Mutating a nanobody against an FHA domain-containing protein

The target, an FHA domain-containing protein from Microbacteriaceae: MDANERFLLQFSTGDSYAVRGGGLLGRHPAADPGTTATHLIRVPDAGRSVSKTHLQFGIDDGEFWILDRHSGNGTVLWAPGESPVRCEPGRRYRAPRGSRVEVGEQFFLLD

The starting binder, a nanobody of 113 residues: QVQLQESGGGLVQAGGSLRLSCAASGNDSSYIFDGWYRQAPGKEREFVAAIDKRGLTNYADSVKGRFTISRDNAKNTVYLQMNSLKPEDTAVYYCASEFGKYWGQGTQVTVSS

This is the structural model for those sequences.
Amino acid sequence: MDANERFLLQFSTGDSYAVRGGGLLGRHPAADPGTTATHLIRVPDAGRSVSKTHLQFGIDDGEFWILDRHSGNGTVLWAPGESPVRCEPGRRYRAPRGSRVEVGEQFFLLD
Amino acid sequence: QVQLQESGGGLVQAGGSLRLSCAASGNDSSYIFDGWYRQAPGKEREFVAAIDKRGLTNYADSVKGRFTISRDNAKNTVYLQMNSLKPEDTAVYYCASEFGKYWGQGTQVTVSS
């Protein structure tokens, strides 16, 4: 499998997901009418700190990006060697491999 | 409101060590520490190290292996242990919280050759 074709999201819940394109993640993610999402990732979250549709992601030119979907508790990006950033809702952020992405009280490691 | 106070800076010879502290106080019960940053004269402020509430750490490449960040949640204090110091580490060191909403006043670290 070509590394540029996929990323692995390893969640704090113990679950892992391989993605090859854009998608949504959250407690109960649902695509907006008329939009196309390749992946819908459900994040188990007993504490309800993760929004129903929390984060959008995609892959452009082999680079993973994230976009906070106006979540209740926000999204924090920890890129390797860089300071943590609270993501501005609606703005795309490039996330290199090795990044940690916090979605509420859960997180995933990007590989 | 959160107030941050750095301490522990000073003058040290190259190869030496210093330990910085960042204490948080305020009338809000929440404290969220982002990390340590530094600014040398004529340069932009740069990231040094961060620690999250669960203890995960991140370091700038220039300090990895020499600096160690740690926290004491009971004291609302974060520490930066700086070993094998180099003249290039000379800077004012700042701590920040709430993703840069609150900053300390800074503590000077000077490493002589």

The site comprises the target's strand residues V76, W78, R100, E102 and F107, a loop running from A79 to P84, and the further loop residues R86, G104 and E105. Numbering is sequential along each chain and follows no antibody scheme. Every structure and outcome here is a computed prediction, and none comes from an experiment. Each mutant is compared with the parent, the best design up to that point.

1. What happens with F to H at position 99? This CDR3 phenylalanine lies against the target's V76, P84, V85 and R86. Predicted affinity rises, and the mutant becomes the parent. H99 gives up that packing and hydrogen-bonds to the target's S83. Elsewhere, the binder's E98 gains a salt bridge with the target's R86, while the binder's A50 loses touch with W78. The position apparently does not need a large hydrophobic ring, and the new polar contacts may contribute to the gain.

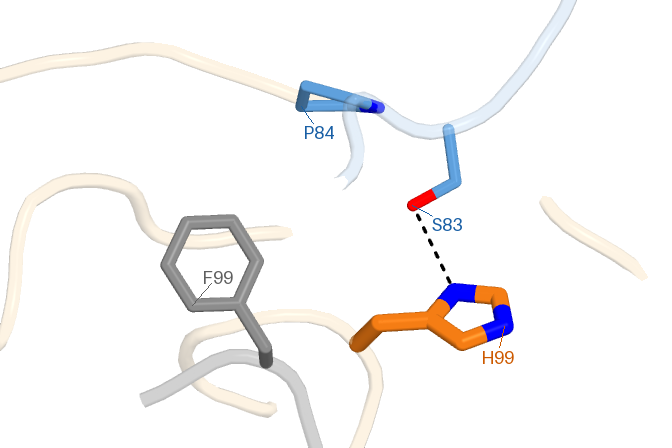
F to H at position 99 beside the target's S83 and P84, with the old side chain gray, the new one orange and target residues blue. These views use one predicted model apiece and draw its polar contacts as dashes; the discussion ignores those that don't recur across predictions.

2. How does F to Y at position 33 fare? The CDR1 phenylalanine rests on the target's W78 and P84. Predicted affinity falls, so F33 stays. The tyrosine keeps P84 and hydrogen-bonds to its backbone, but no longer packs on W78. The binder's A50 regains W78, and its E98 loses the salt bridge to R86. A new hydrogen bond seems a poor trade for that ring contact and ion pair.

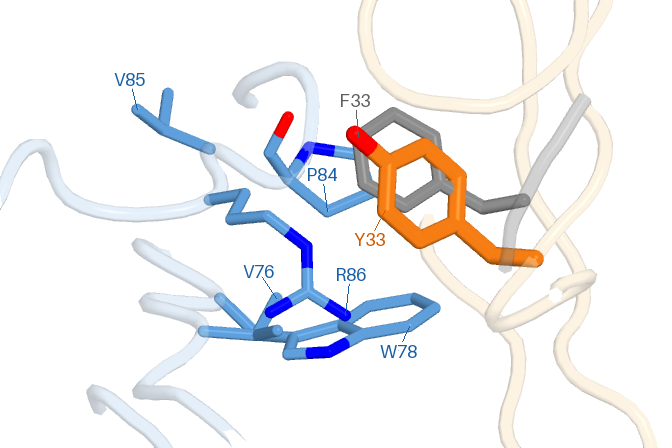
F to Y at position 33, with the target's V76, W78, P84, V85 and R86.

3. What about N to Y at position 58? This CDR2 asparagine touches the target's W78 and hydrogen-bonds to the backbone of A79 and E82. Predicted affinity falls sharply, and the mutant is dropped. It has no reliable pose from which to read contacts. A compact amide can reach backbone atoms at close range, and a bulky ring probably cannot fit the same space.

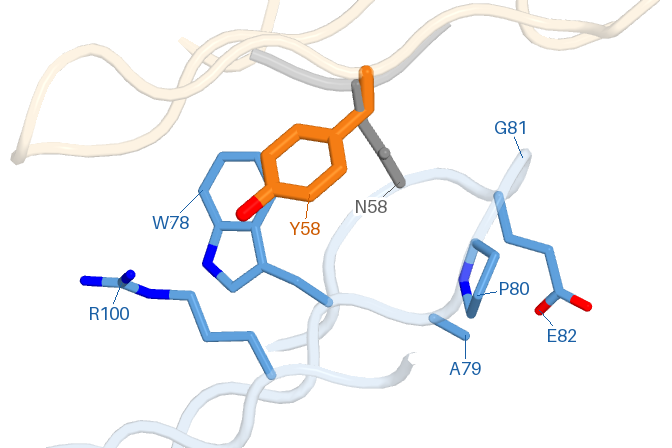
N to Y at position 58, with the target's W78, A79 to E82, and R100.

4. What does R to Y at position 54 do? In the parent, this CDR2 arginine forms a salt bridge with the target's E102, though it also sits near the like charge of R100. The result is a steep fall in predicted affinity, and R54 is kept. No dependable complex emerges. Tyrosine would remove the repulsion, but it also removes the salt bridge and puts a rigid ring among charged groups, which may cost far more.

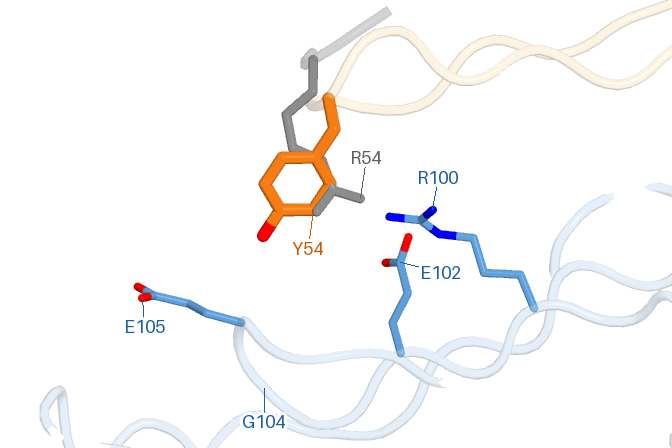
R to Y at position 54, with the target's R100, E102, G104 and E105.

5. Where does Y to I at position 59 lead? The binder's tyrosine, also in CDR2, only grazes the target's G81. Predicted affinity falls, leaving the parent in place. Isoleucine brushes G81 just as lightly, so the contacts do not explain the loss. Perhaps the ring supports the nanobody's own structure next to N58.

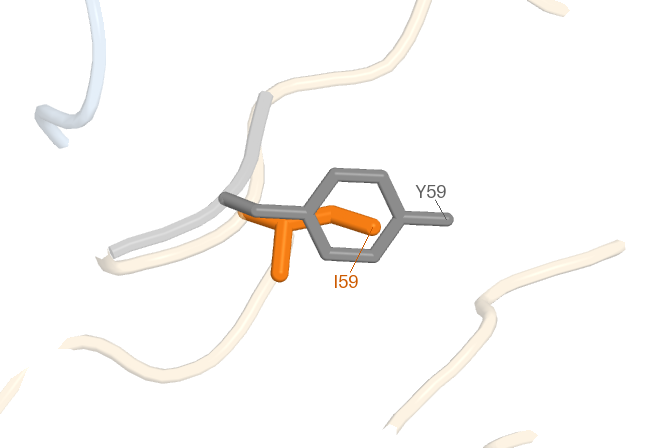
Y to I at position 59, with no target residue close enough to draw.

6. And R to F at position 54? The binder's arginine is again paired with the target's E102 and close to R100. Predicted affinity falls a long way, and the parent stands. As with tyrosine, the mutant cannot be placed on the target with confidence. Rings with and without a hydroxyl fare alike, which points to the lost charge, the added bulk, or both.

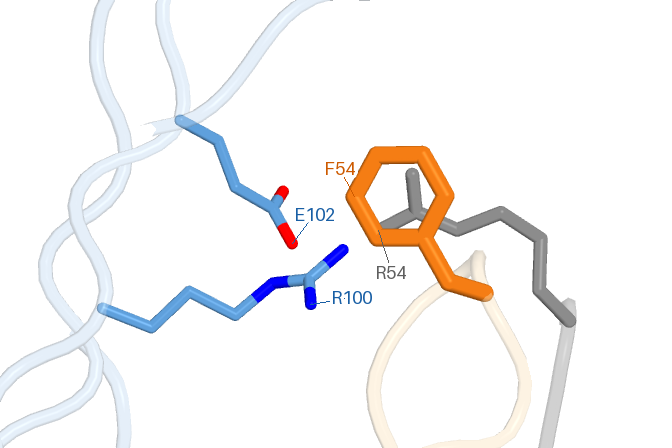
R to F at position 54, with the target's R100 and E102.

7. What follows from D to N at position 52? This CDR2 aspartate lies against the target's W78 and near E102, another negative charge. Predicted affinity rises, and N52 is carried forward. The asparagine keeps W78 and now hydrogen-bonds to E102. Around it, the binder's A50 regains W78, L56 packs against E102, and the T57 backbone hydrogen-bonds to the target's R100, while the binder's R54 no longer sits close to R100. An amide has nearly the shape of a carboxylate but is neutral and can donate a hydrogen bond, so it likely turns a repulsion into an attraction and lets CDR2 settle.

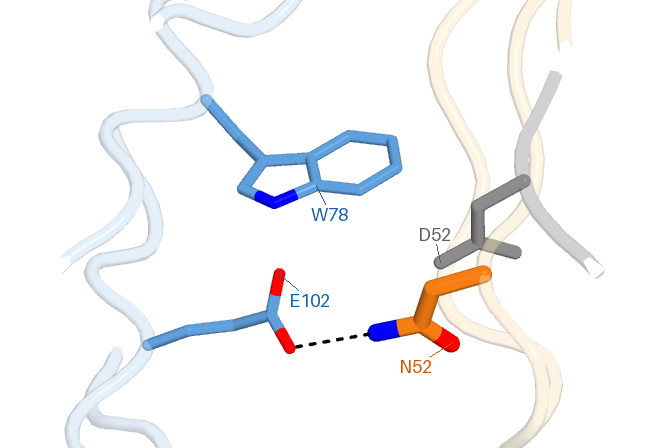
D to N at position 52, with the target's W78 and E102.

8. What is the effect of Y to E at position 31? This CDR1 tyrosine has no lasting contact with the target. Predicted affinity holds about level, and the mutation is not kept. The glutamate finds no steady partner either. A side chain outside the interface can presumably change in both size and charge at little cost.

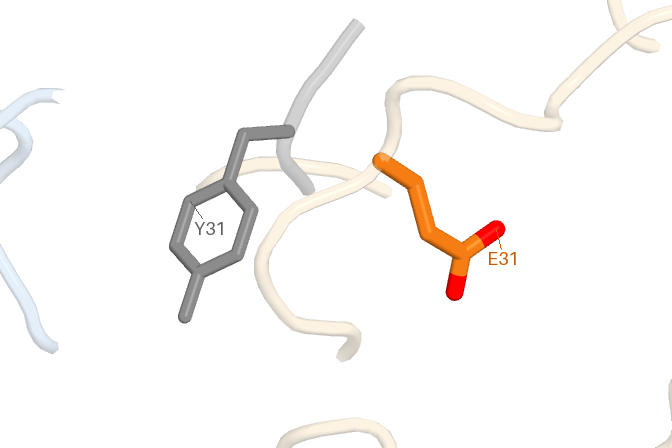
Y to E at position 31, with no target residue close enough to draw.

9. How does N to K at position 58 turn out? The binder's asparagine still touches the target's W78 and bonds to the backbone of A79 and E82, and in this parent it also hydrogen-bonds to R100. Predicted affinity falls heavily, so N58 remains. The mutant has no trustworthy pose. Lysine would bring a positive charge toward R100, but since neutral tyrosine also does badly, the likelier common cause is loss of the short amide and its hydrogen bonds.

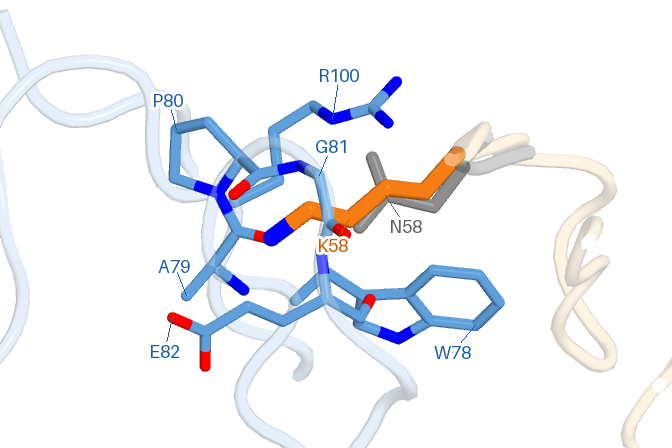
N to K at position 58, with the target's W78, A79 to E82, and R100.

10. What comes of Y to F at position 59? The binder's tyrosine still makes only glancing contact with the target's G81. Predicted affinity is essentially unchanged, and the parent keeps Y59. Phenylalanine skims G81 in the same way. Set beside the isoleucine mutant, this suggests that the ring is useful and the hydroxyl dispensable.

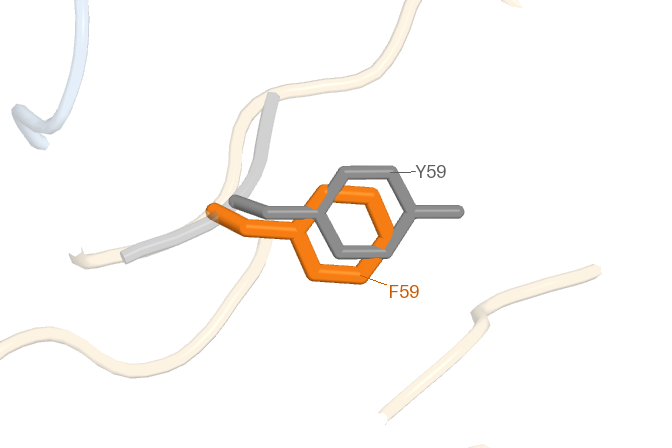
Y to F at position 59, with no target residue close enough to draw.

11. What happens with H to P at position 99? In the current parent, the CDR3 histidine leans on the target's R86. Predicted affinity rises, making this mutant the new parent. Proline has no steady contact with the target, and the binder's F33 loses a contact with V76, so the interface offers no direct explanation. Proline restricts the backbone and may hold CDR3 in a suitable shape.

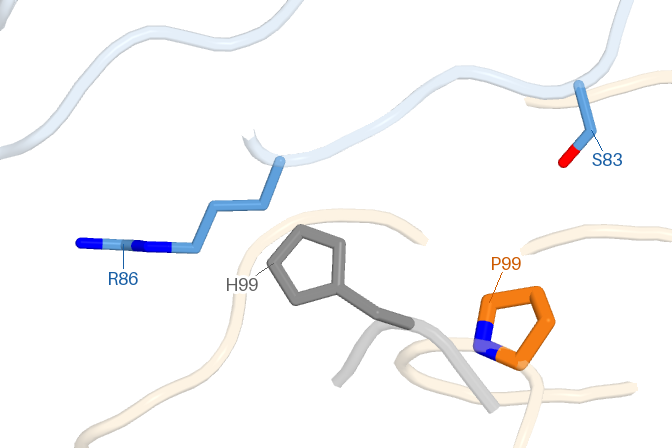
H to P at position 99, with the target's S83 and R86.

12. What about L to F at position 56? This CDR2 leucine nestles among the target's W78, R100, E102 and F107. Predicted affinity hardly moves, and L56 is retained. The phenylalanine touches W78 and R100 but not E102 or F107. The binder's T57 and N58 lose their hydrogen bonds to R100, and its I32 loses contact with V76. The broader ring may make up for these losses, though the contacts alone do not show how.

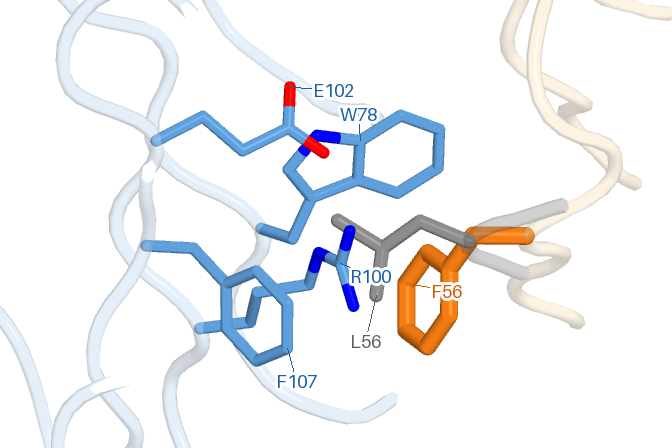
L to F at position 56, with the target's W78, R100, E102 and F107.

13. What does F to G at position 33 do? The binder's ring sits against the target's W78 and P84. There is a large fall in predicted affinity, and the mutant is set aside. Its placement on the target is uncertain. Glycine has no side chain to cover these nonpolar surfaces, and it may loosen CDR1 too. Both mutations at this position suggest that the ring's contact with W78 is valuable.

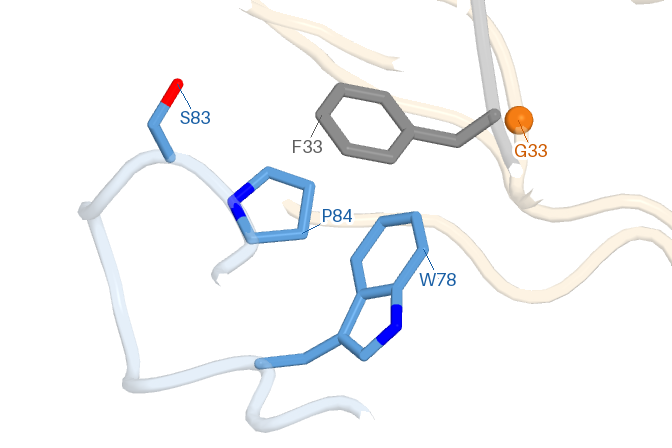
F to G at position 33, with the target's W78, S83 and P84.

14. How does Y to F at position 59 fare in the parent that carries P99? The binder's tyrosine remains at the fringe, just reaching the target's G81. Again predicted affinity stays about the same, and Y59 is kept. Phenylalanine makes the same faint contact, so the hydroxyl appears to matter little in either background.

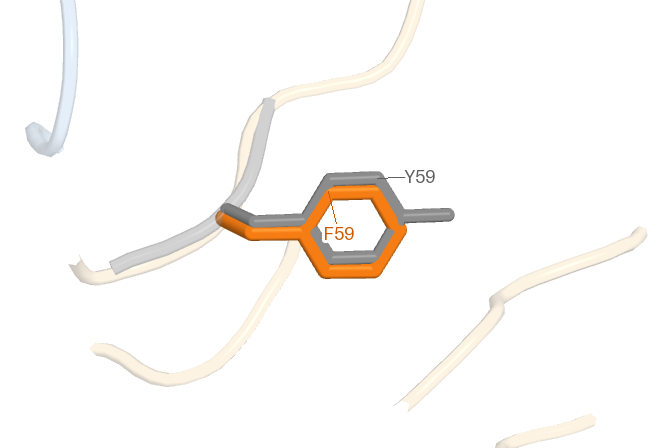
Y to F at position 59, with no target residue close enough to draw.

15. Where does A to S at position 50 lead? The methyl group of this CDR2 alanine tucks against the target's W78 and P84. Predicted affinity falls drastically, so A50 stays. No convincing pose is found. Serine adds only a hydroxyl, but burying one between nonpolar rings means stripping away its water, probably with no hydrogen-bond partner in return.

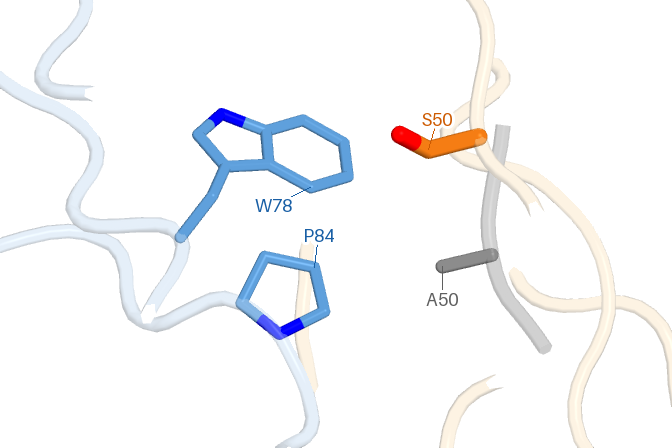
A to S at position 50, with the target's W78 and P84.

16. And R to S at position 54? The binder's arginine now holds its salt bridge to the target's E102 and also lies against E105. Predicted affinity falls, and the parent is retained. Serine makes no lasting contact with the target. The binder's L56 loses F107 and its N58 loses the bond to R100, although its E98 gains a salt bridge with R86. Every replacement tried here removes the positive charge, which likely explains the shared decline. The milder loss with serine, albeit in a later parent, hints that rings carry an extra penalty.

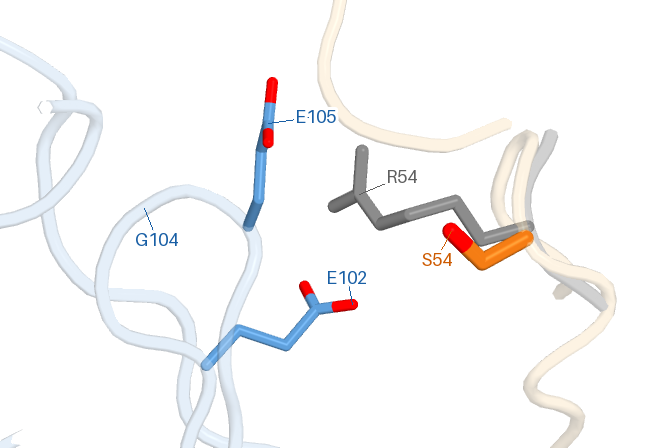
R to S at position 54, with the target's E102, G104 and E105.

The best design overall is mutant 11, which differs from the start by D to N at position 52 and F to P at position 99, reached by way of histidine. Its predicted affinity is far higher than the starting binder's, and its interface is modelled with confidence.

Its sequence is: QVQLQESGGGLVQAGGSLRLSCAASGNDSSYIFDGWYRQAPGKEREFVAAINKRGLTNYADSVKGRFTISRDNAKNTVYLQMNSLKPEDTAVYYCASEPGKYWGQGTQVTVSS

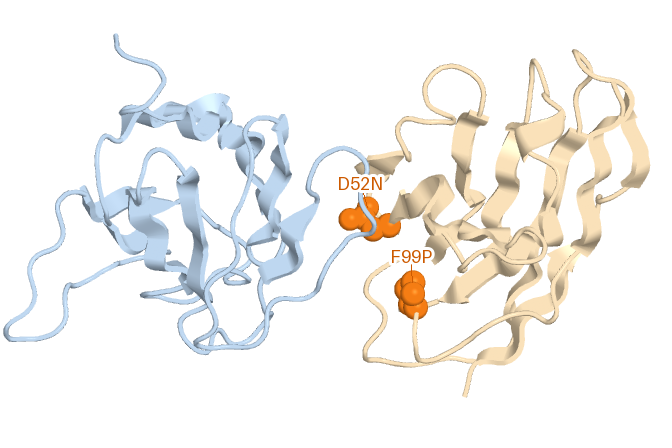
The final complex, with the target pale blue, the binder pale orange and the side chains that differ from the start as orange spheres.

What, then, does this target want from a binder? The predictions favor close, nonpolar cover for the target's W78 and P84, supplied by a phenylalanine ring at binder position 33 and a small alanine at 50. Leucine at 56 extends that packing toward R100 and F107, and phenylalanine does about as well there. The binder's I32 meets V76 and R86, and its framework residues Y37 and F47 lie along the loop around S83, though none of these is tested by mutation.

On the polar side, the predictions favor a neutral amide at binder position 52 and arginine at 54, both facing the target's E102. Asparagine at 58 ties into the backbone of A79 and E82 and joins the binder's T57 backbone in bonding to R100. Away from the main contacts, they favor proline at 99 and an aromatic ring at 59, while 31 tolerates glutamate. They weigh against a negative charge at 52, an added hydroxyl at 33 or 50, glycine at 33, longer or bulkier side chains at 58, and loss of the positive charge at 54, especially to a ring.